# Design review: a minibinder against a Parcubacteria spore coat protein

The binder covers a patch of strands and bordering loops on a spore coat protein from the Parcubacteria group. Methionine, valine, isoleucine and leucine side chains give this surface a hydrophobic character, with an arginine, a lysine and exposed loop backbone alongside.

Target sequence: MIQGVAIKKVTAHKSEDGFFAELAKAGEEIFHEIRQTSYSETSAGAIKAFHNHKEYWEMWCVIKGRAKIVLADIREDSPTKGEIEVVMTGEGDMKVIAIPPGVAHGYQVLGTTPMGIIYHAGKEYDPANPGIEEIPHDSPMIGFDWSAV

Starting binder sequence: MKKIIDFMAVDDEDGTIELVLLADDLSVIEYEFKAENVKDATLDEEKQILTIIAEDGVYEIDLEKLQ

Computed backbone of the complex, before any changes:
Amino acid sequence: MIQGVAIKKVTAHKSEDGFFAELAKAGEEIFHEIRQTSYSETSAGAIKAFHNHKEYWEMWCVIKGRAKIVLADIREDSPTKGEIEVVMTGEGDMKVIAIPPGVAHGYQVLGTTPMGIIYHAGKEYDPANPGIEEIPHDSPMIGFDWSAV
Amino acid sequence: MKKIIDFMAVDDEDGTIELVLLADDLSVIEYEFKAENVKDATLDEEKQILTIIAEDGVYEIDLEKLQ
């Protein structure tokens, strides 16, 4: 278990007209400052990994489709350095994942339908100074095998 | 044989359930089967049995035989 990572299981309150779900509330363990909220959709089977943000937290929630979320602790001074965590989530089993600064993160879309994900970031995107490190998804630095079955 | 350590069991279209299984080597394995609406699901890690309670019955899935 990577130090600082927190996972909230989202409860969907179903009715005859749909459902209501609270994602992240101030005062919850997973909650961190939100400076920007973004949404993306990604095609089935696609891999989007890895990104690393040393200055801020993110909270992720997959609200459409399904994905495996992969977290890798590459922080120099972490007691969990070198650990990799896989979280399966999406429609019907939604989770909010709090990702500490310095933890590399990414996902692969599962199933045959597109995946939709909400990102809550602790910093506004600044194109002059984005503060984002990109690491190839197959980098030996992390050593995660996206093709393993 | 991989040991399954976590799962998702979610309803799909046309009376099927999608199983997404996480193995201890961090690989992910997907299966489908026919059942009506998941109500509950539990994993017995020691026995490697996944029990799914659906509207049309209770399903015991031997994860070792699935592999």

All structures and effects here are computed, not measured, and come from comparing how well predicted interfaces score.

The binder presents three strands. At the start, its Met8, Val20, Leu22 and Val28 gather around target Met88, while its Lys2 and Glu30 hydrogen bond to the backbone of target Val149 and Gly111, respectively. Each step edits the parent sequence, meaning the best design so far, and is compared with it.

## The middle strand and positions outside the contact surface

Step 1, Val20Ile + Tyr31Glu + Asn37Gly, is expected to bind about as well as the parent sequence and is not kept. Binder Val20 touches only target Met88, whereas the larger isoleucine also reaches Arg66 and Leu110. Binder positions 31 and 37 make no stable contact before or after. In this combination, the added packing brings no net gain.

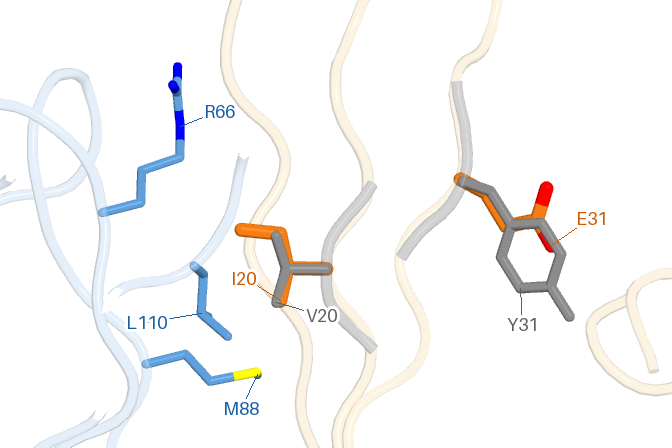
Val20Ile and Tyr31Glu are shown with target Arg66, Met88 and Leu110, with old side chains in gray, new ones in orange and target residues in blue. Dashes in these pictures mark polar contacts in a single prediction; a bond that most other predictions lack is treated as absent in the text.

Step 2 makes Asp24Glu + Phe33Leu + Asp62Pro, which is expected to give a stronger binder and becomes the parent sequence. None of these positions steadily touches the target in either design. Elsewhere, binder Asp12 gains a salt bridge to target Arg66, and binder Leu26 loses contact with target Phe144. A small shift in pose may be responsible, but no single edit can be credited.

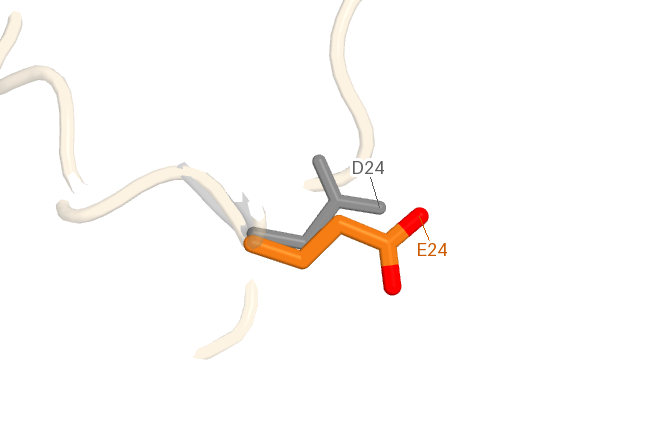
Asp24Glu is shown, with no target residue near enough to draw.

With Lys34Asn + Ile52Val, step 3 is also expected to be a stronger binder, and both edits carry forward. Neither position engages the target before or after, so the contacts leave this gain unexplained.

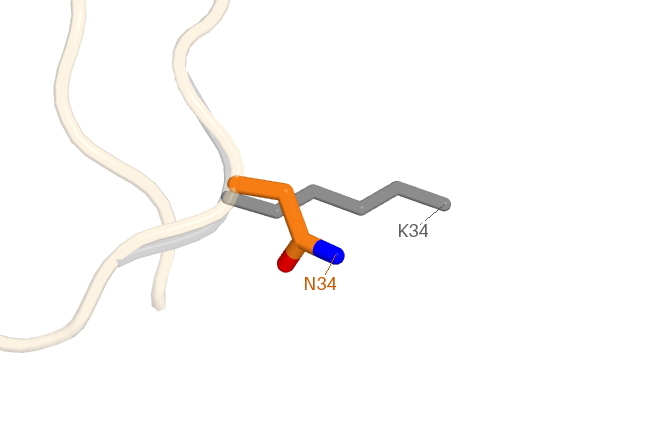
Lys34Asn is shown, with no target residue in drawing range.

## The Met88 patch and its flanking loops

Step 4, Met8Glu + Glu30Ala, is expected to be a much weaker binder and is dropped. In the parent sequence, binder Met8 lies against target Arg66, Thr89 and Asp93, while binder Glu30 touches target Leu110 and bonds to the Gly111 backbone. The variant cannot be placed reliably on the target. Glutamate near target Asp93 may be repelled, and an alanine side chain cannot hydrogen bond, so either edit could be responsible.

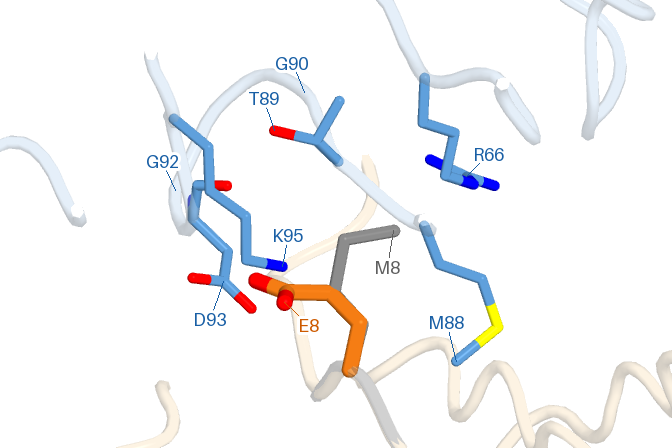
Met8Glu is overlaid on the parent pose, among target residues including Arg66, Met88, Thr89 and Asp93.

In step 5, Leu22Ile + Val28Ala is expected to bind far more weakly, so the parent sequence stays. Binder Leu22 normally covers target Val86 and Met88, and binder Val28 meets target Lys68 and Met88. The variant's binding position is uncertain. Moving the branch point of one side chain and shortening the other plausibly loosens this hydrophobic cluster.

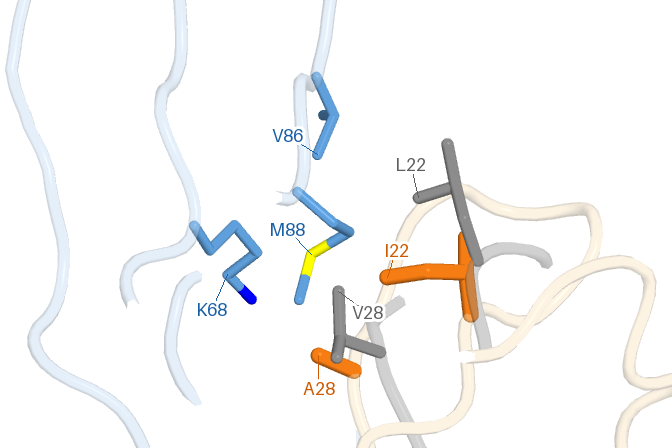
Leu22Ile and Val28Ala are shown with target Lys68, Val86 and Met88.

Step 6 tries Leu22Phe alone, and a much weaker binder is expected. Leucine's fit against target Val86 and Met88 gives way to a complex with no dependable arrangement, and the edit is discarded. Since phenylalanine is also hydrophobic, the likely problem is the size and shape of its rigid ring.

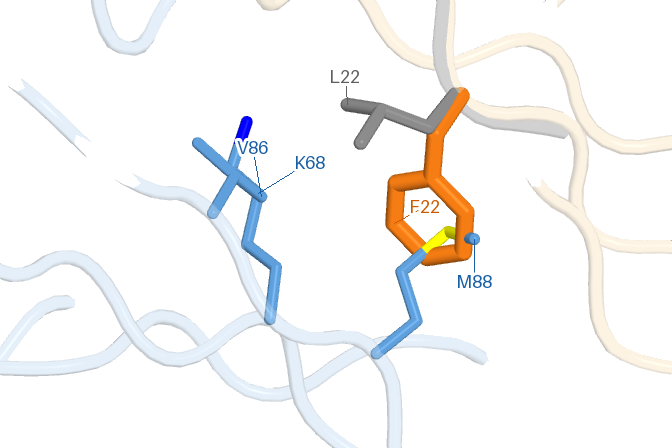
Leu22Phe is overlaid on the parent pose beside target Lys68, Val86 and Met88.

Lys2Val + Met8Tyr + Ser27Trp, step 7, is expected to be a far weaker binder and is set aside. It replaces the binder lysine that bonds to target Val149, the methionine beside target Arg66, and the serine resting on target Ala148 and Val149. No trustworthy pose emerges. The aromatic rings may crowd the interface, but their effects cannot be separated from the loss of the lysine.

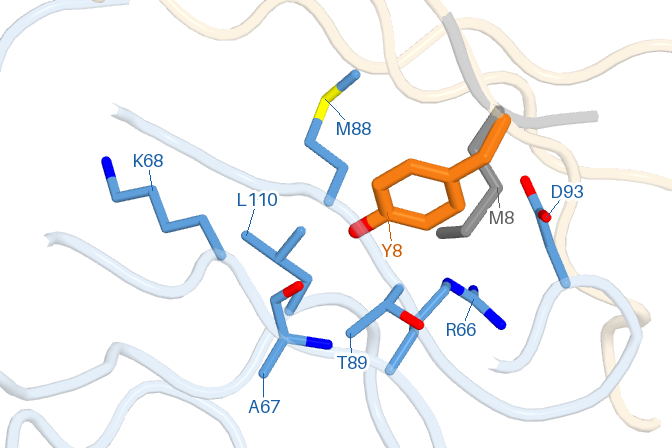
Met8Tyr is overlaid on the parent pose, with target residues including Arg66, Met88, Thr89 and Asp93.

Step 8 makes the single edit Lys2Tyr, which is expected to give a weaker binder and is not kept. Tyrosine loses the hydrogen bond to the target Val149 backbone and finds no lasting contact of its own. Binder Ser27 also parts from Val149, suggesting that lysine's flexible, amine-tipped side chain helps hold this edge in place.

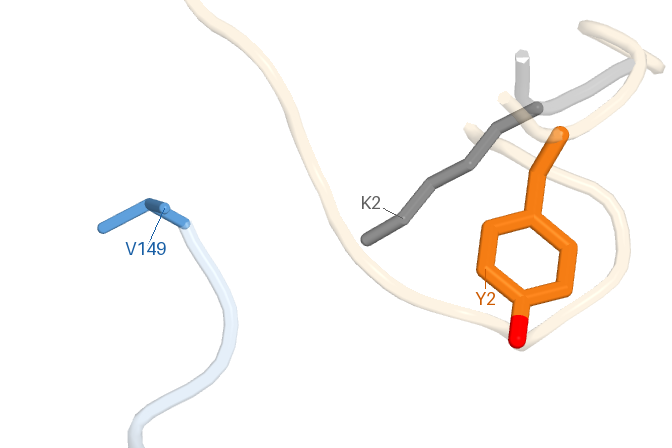
Lys2Tyr is shown with target Val149.

## The surface around Arg66, Met88 and Gly111

Step 9, Val20Phe, is expected to be a stronger binder and becomes the parent sequence. Where valine reaches only target Met88, the ring extends to Leu110 and Gly111. Contacts with target Arg66 also rearrange: binder Val10 packs against it and Asp11 makes a backbone hydrogen bond, replacing the Asp12 salt bridge and Glu18 contact. Binder Glu30 stops touching target Leu110. Isoleucine also reaches Leu110 in step 1, so the benefit may lie in the ring's broader coverage or in this rearrangement.

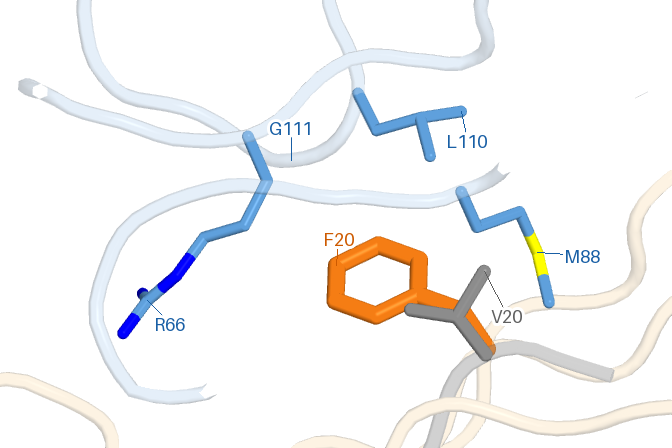
Val20Phe is shown with target Arg66, Met88, Leu110 and Gly111.

For step 10, Leu22Ile + Glu30Ala, the expectation is a much weaker binder, and neither edit is retained. Isoleucine still meets target Val86 and Met88, but alanine gives up the bond to Gly111. Binder Phe20 also loses Gly111, and binder Lys2 and Ser27 lose target Val149. Both flanks appear to loosen, although the share due to each edit is unknown.

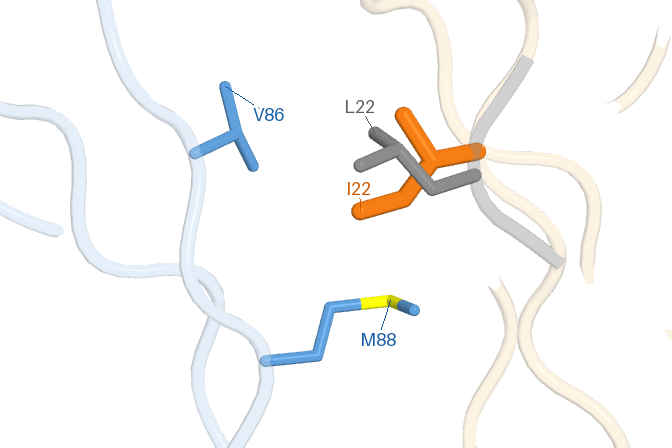
Leu22Ile is shown with target Val86 and Met88.

Step 11 pairs Lys2Met + Met8Ala, is expected to bind far more weakly, and is dropped. The prediction finds no convincing placement. Methionine lacks the amine that binder Lys2 offers target Val149, and alanine is probably too short to fill Met8's place among target Arg66, Met88, Thr89 and Asp93.

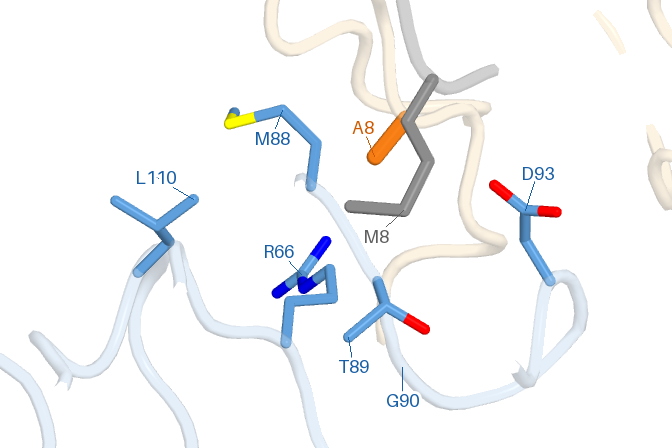
Met8Ala is shown among target residues including Arg66, Met88, Thr89 and Asp93.

Met8Val + Val10Tyr in step 12 is expected to make a much weaker binder, leaving the parent sequence unchanged. Binder Val8 keeps target Met88 and Thr89 but misses Arg66 and Asp93, while binder Tyr10 keeps Arg66 but loses Gly92. The binder's Asp11 and Glu30 hydrogen bonds disappear, and its Phe20 trades target Met88 for Arg66. Binder Asp6 gains packing on target Met88 and a salt bridge to Lys95, evidently without making up the loss.

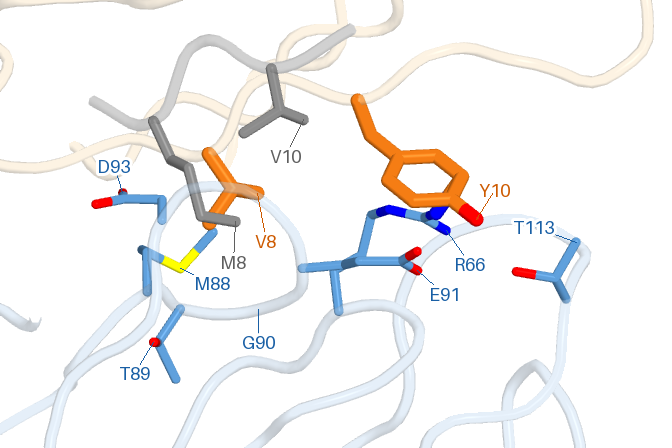
Met8Val and Val10Tyr are shown with target residues including Arg66, Met88, Thr89 and Asp93.

Step 13 tries Met8Leu alone, which is expected to be a weaker binder and is not adopted. Leucine preserves contact with target Met88, Thr89 and Asp93 but not Arg66. Binder Phe20 picks up Arg66, yet the binder's Asp11 and Glu30 hydrogen bonds are again lost. Methionine's long, unbranched, uncharged side chain seems to suit this site, an inference consistent with every replacement tried.

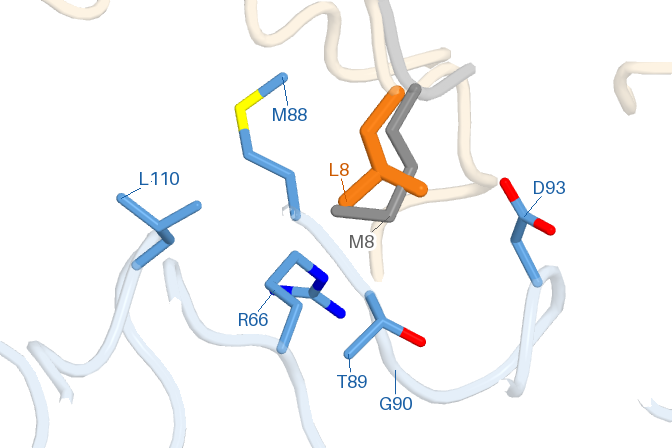
Met8Leu is shown with target residues including Arg66, Met88, Thr89 and Asp93.

With Phe20Tyr in step 14, expected binding is essentially unchanged, and phenylalanine stays. The ring still covers target Met88 and Leu110, exchanging Gly111 for Arg66. The hydroxyl appears tolerated without adding an advantage.

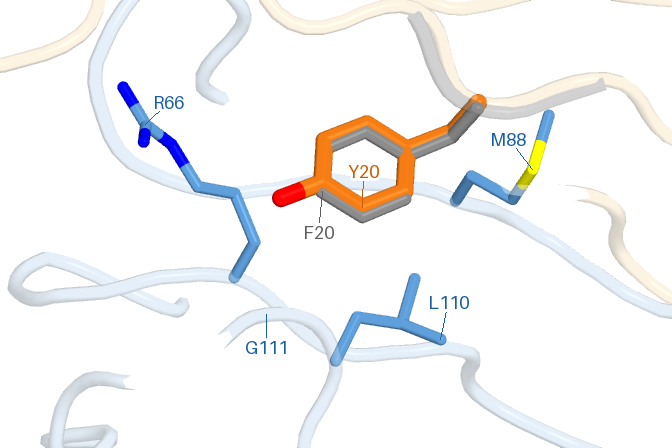
Phe20Tyr is shown with target Arg66, Met88, Leu110 and Gly111.

## The Val86 strand and the interface rim

Step 15, Leu22Asp + Glu30Asp, is expected to be a far weaker binder and is discarded. Its pose is unresolved. Aspartate at binder position 22 would put a charge against hydrophobic target Val86 and Met88. At position 30 it keeps the charge, but may be too short to reach the target Gly111 backbone.

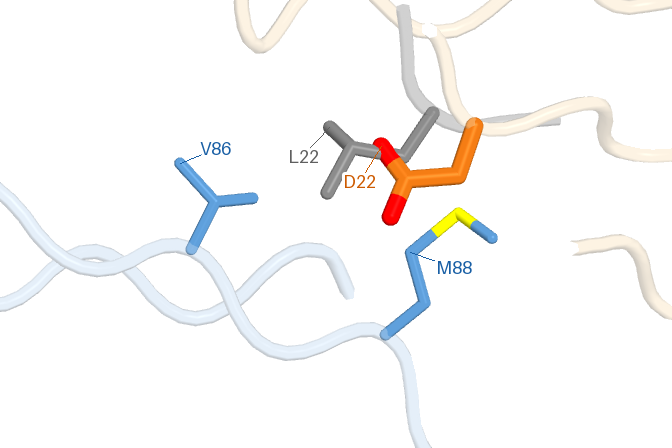
Leu22Asp is shown with target Val86 and Met88.

Step 16 makes Glu18Leu + Leu26Tyr, which is expected to give a stronger binder and is kept. Binder Tyr26 retains leucine's packing on target Ile84, Val86 and Phe144 and adds a backbone hydrogen bond to Lys68. Binder position 18 stays marginal, grazing target Arg66 instead of Gly111. Binder Phe20 gains target Arg66, and binder Val28 gains target Leu110. The contacts make tyrosine a plausible contributor, but neither edit is tested alone.

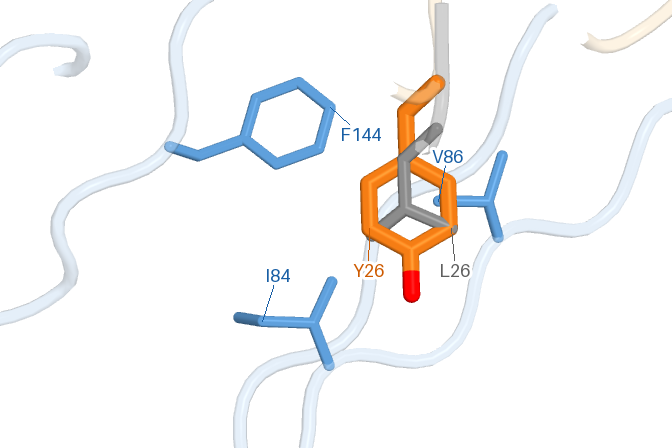
Leu26Tyr is shown with target Ile84, Val86 and Phe144.

## The whole interface

The best design comes from step 16 and carries Glu18Leu + Val20Phe + Asp24Glu + Leu26Tyr + Phe33Leu + Lys34Asn + Ile52Val + Asp62Pro. It is expected to be a much stronger binder than the starting design, and its interface is predicted with confidence.

Final binder sequence: MKKIIDFMAVDDEDGTILLFLLAEDYSVIEYELNAENVKDATLDEEKQILTVIAEDGVYEIPLEKLQ

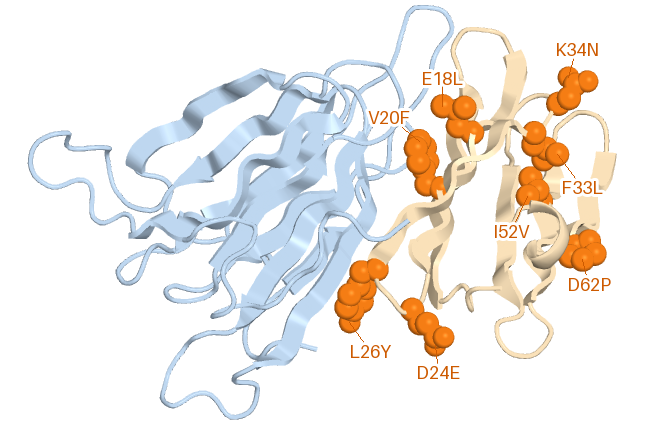
The final complex shows the target in pale blue and the binder in pale orange, with side chains that differ from the start as orange spheres.

The predictions favor a closely fitted hydrophobic cluster around target Met88. On the binder, that means methionine at 8 reaching target Arg66, phenylalanine or tyrosine at 20 spanning target Met88 and Leu110, and leucine at 22 over target Val86. Binder Val28 completes the cluster and Tyr26 covers target Ile84 and Phe144, though the evidence for both comes from combined edits.

Around this center, the predictions favor keeping the hydrogen bonds from binder Lys2 to target Val149, binder Glu30 to target Gly111, and binder Asp11 to target Arg66. Single edits argue against leucine at binder position 8, phenylalanine at 22 and tyrosine at 2. Combined edits also caution against small, charged or aromatic residues at 8, isoleucine or aspartate at 22, bulky rings at 10 or 27, and shorter side chains at 28 or 30.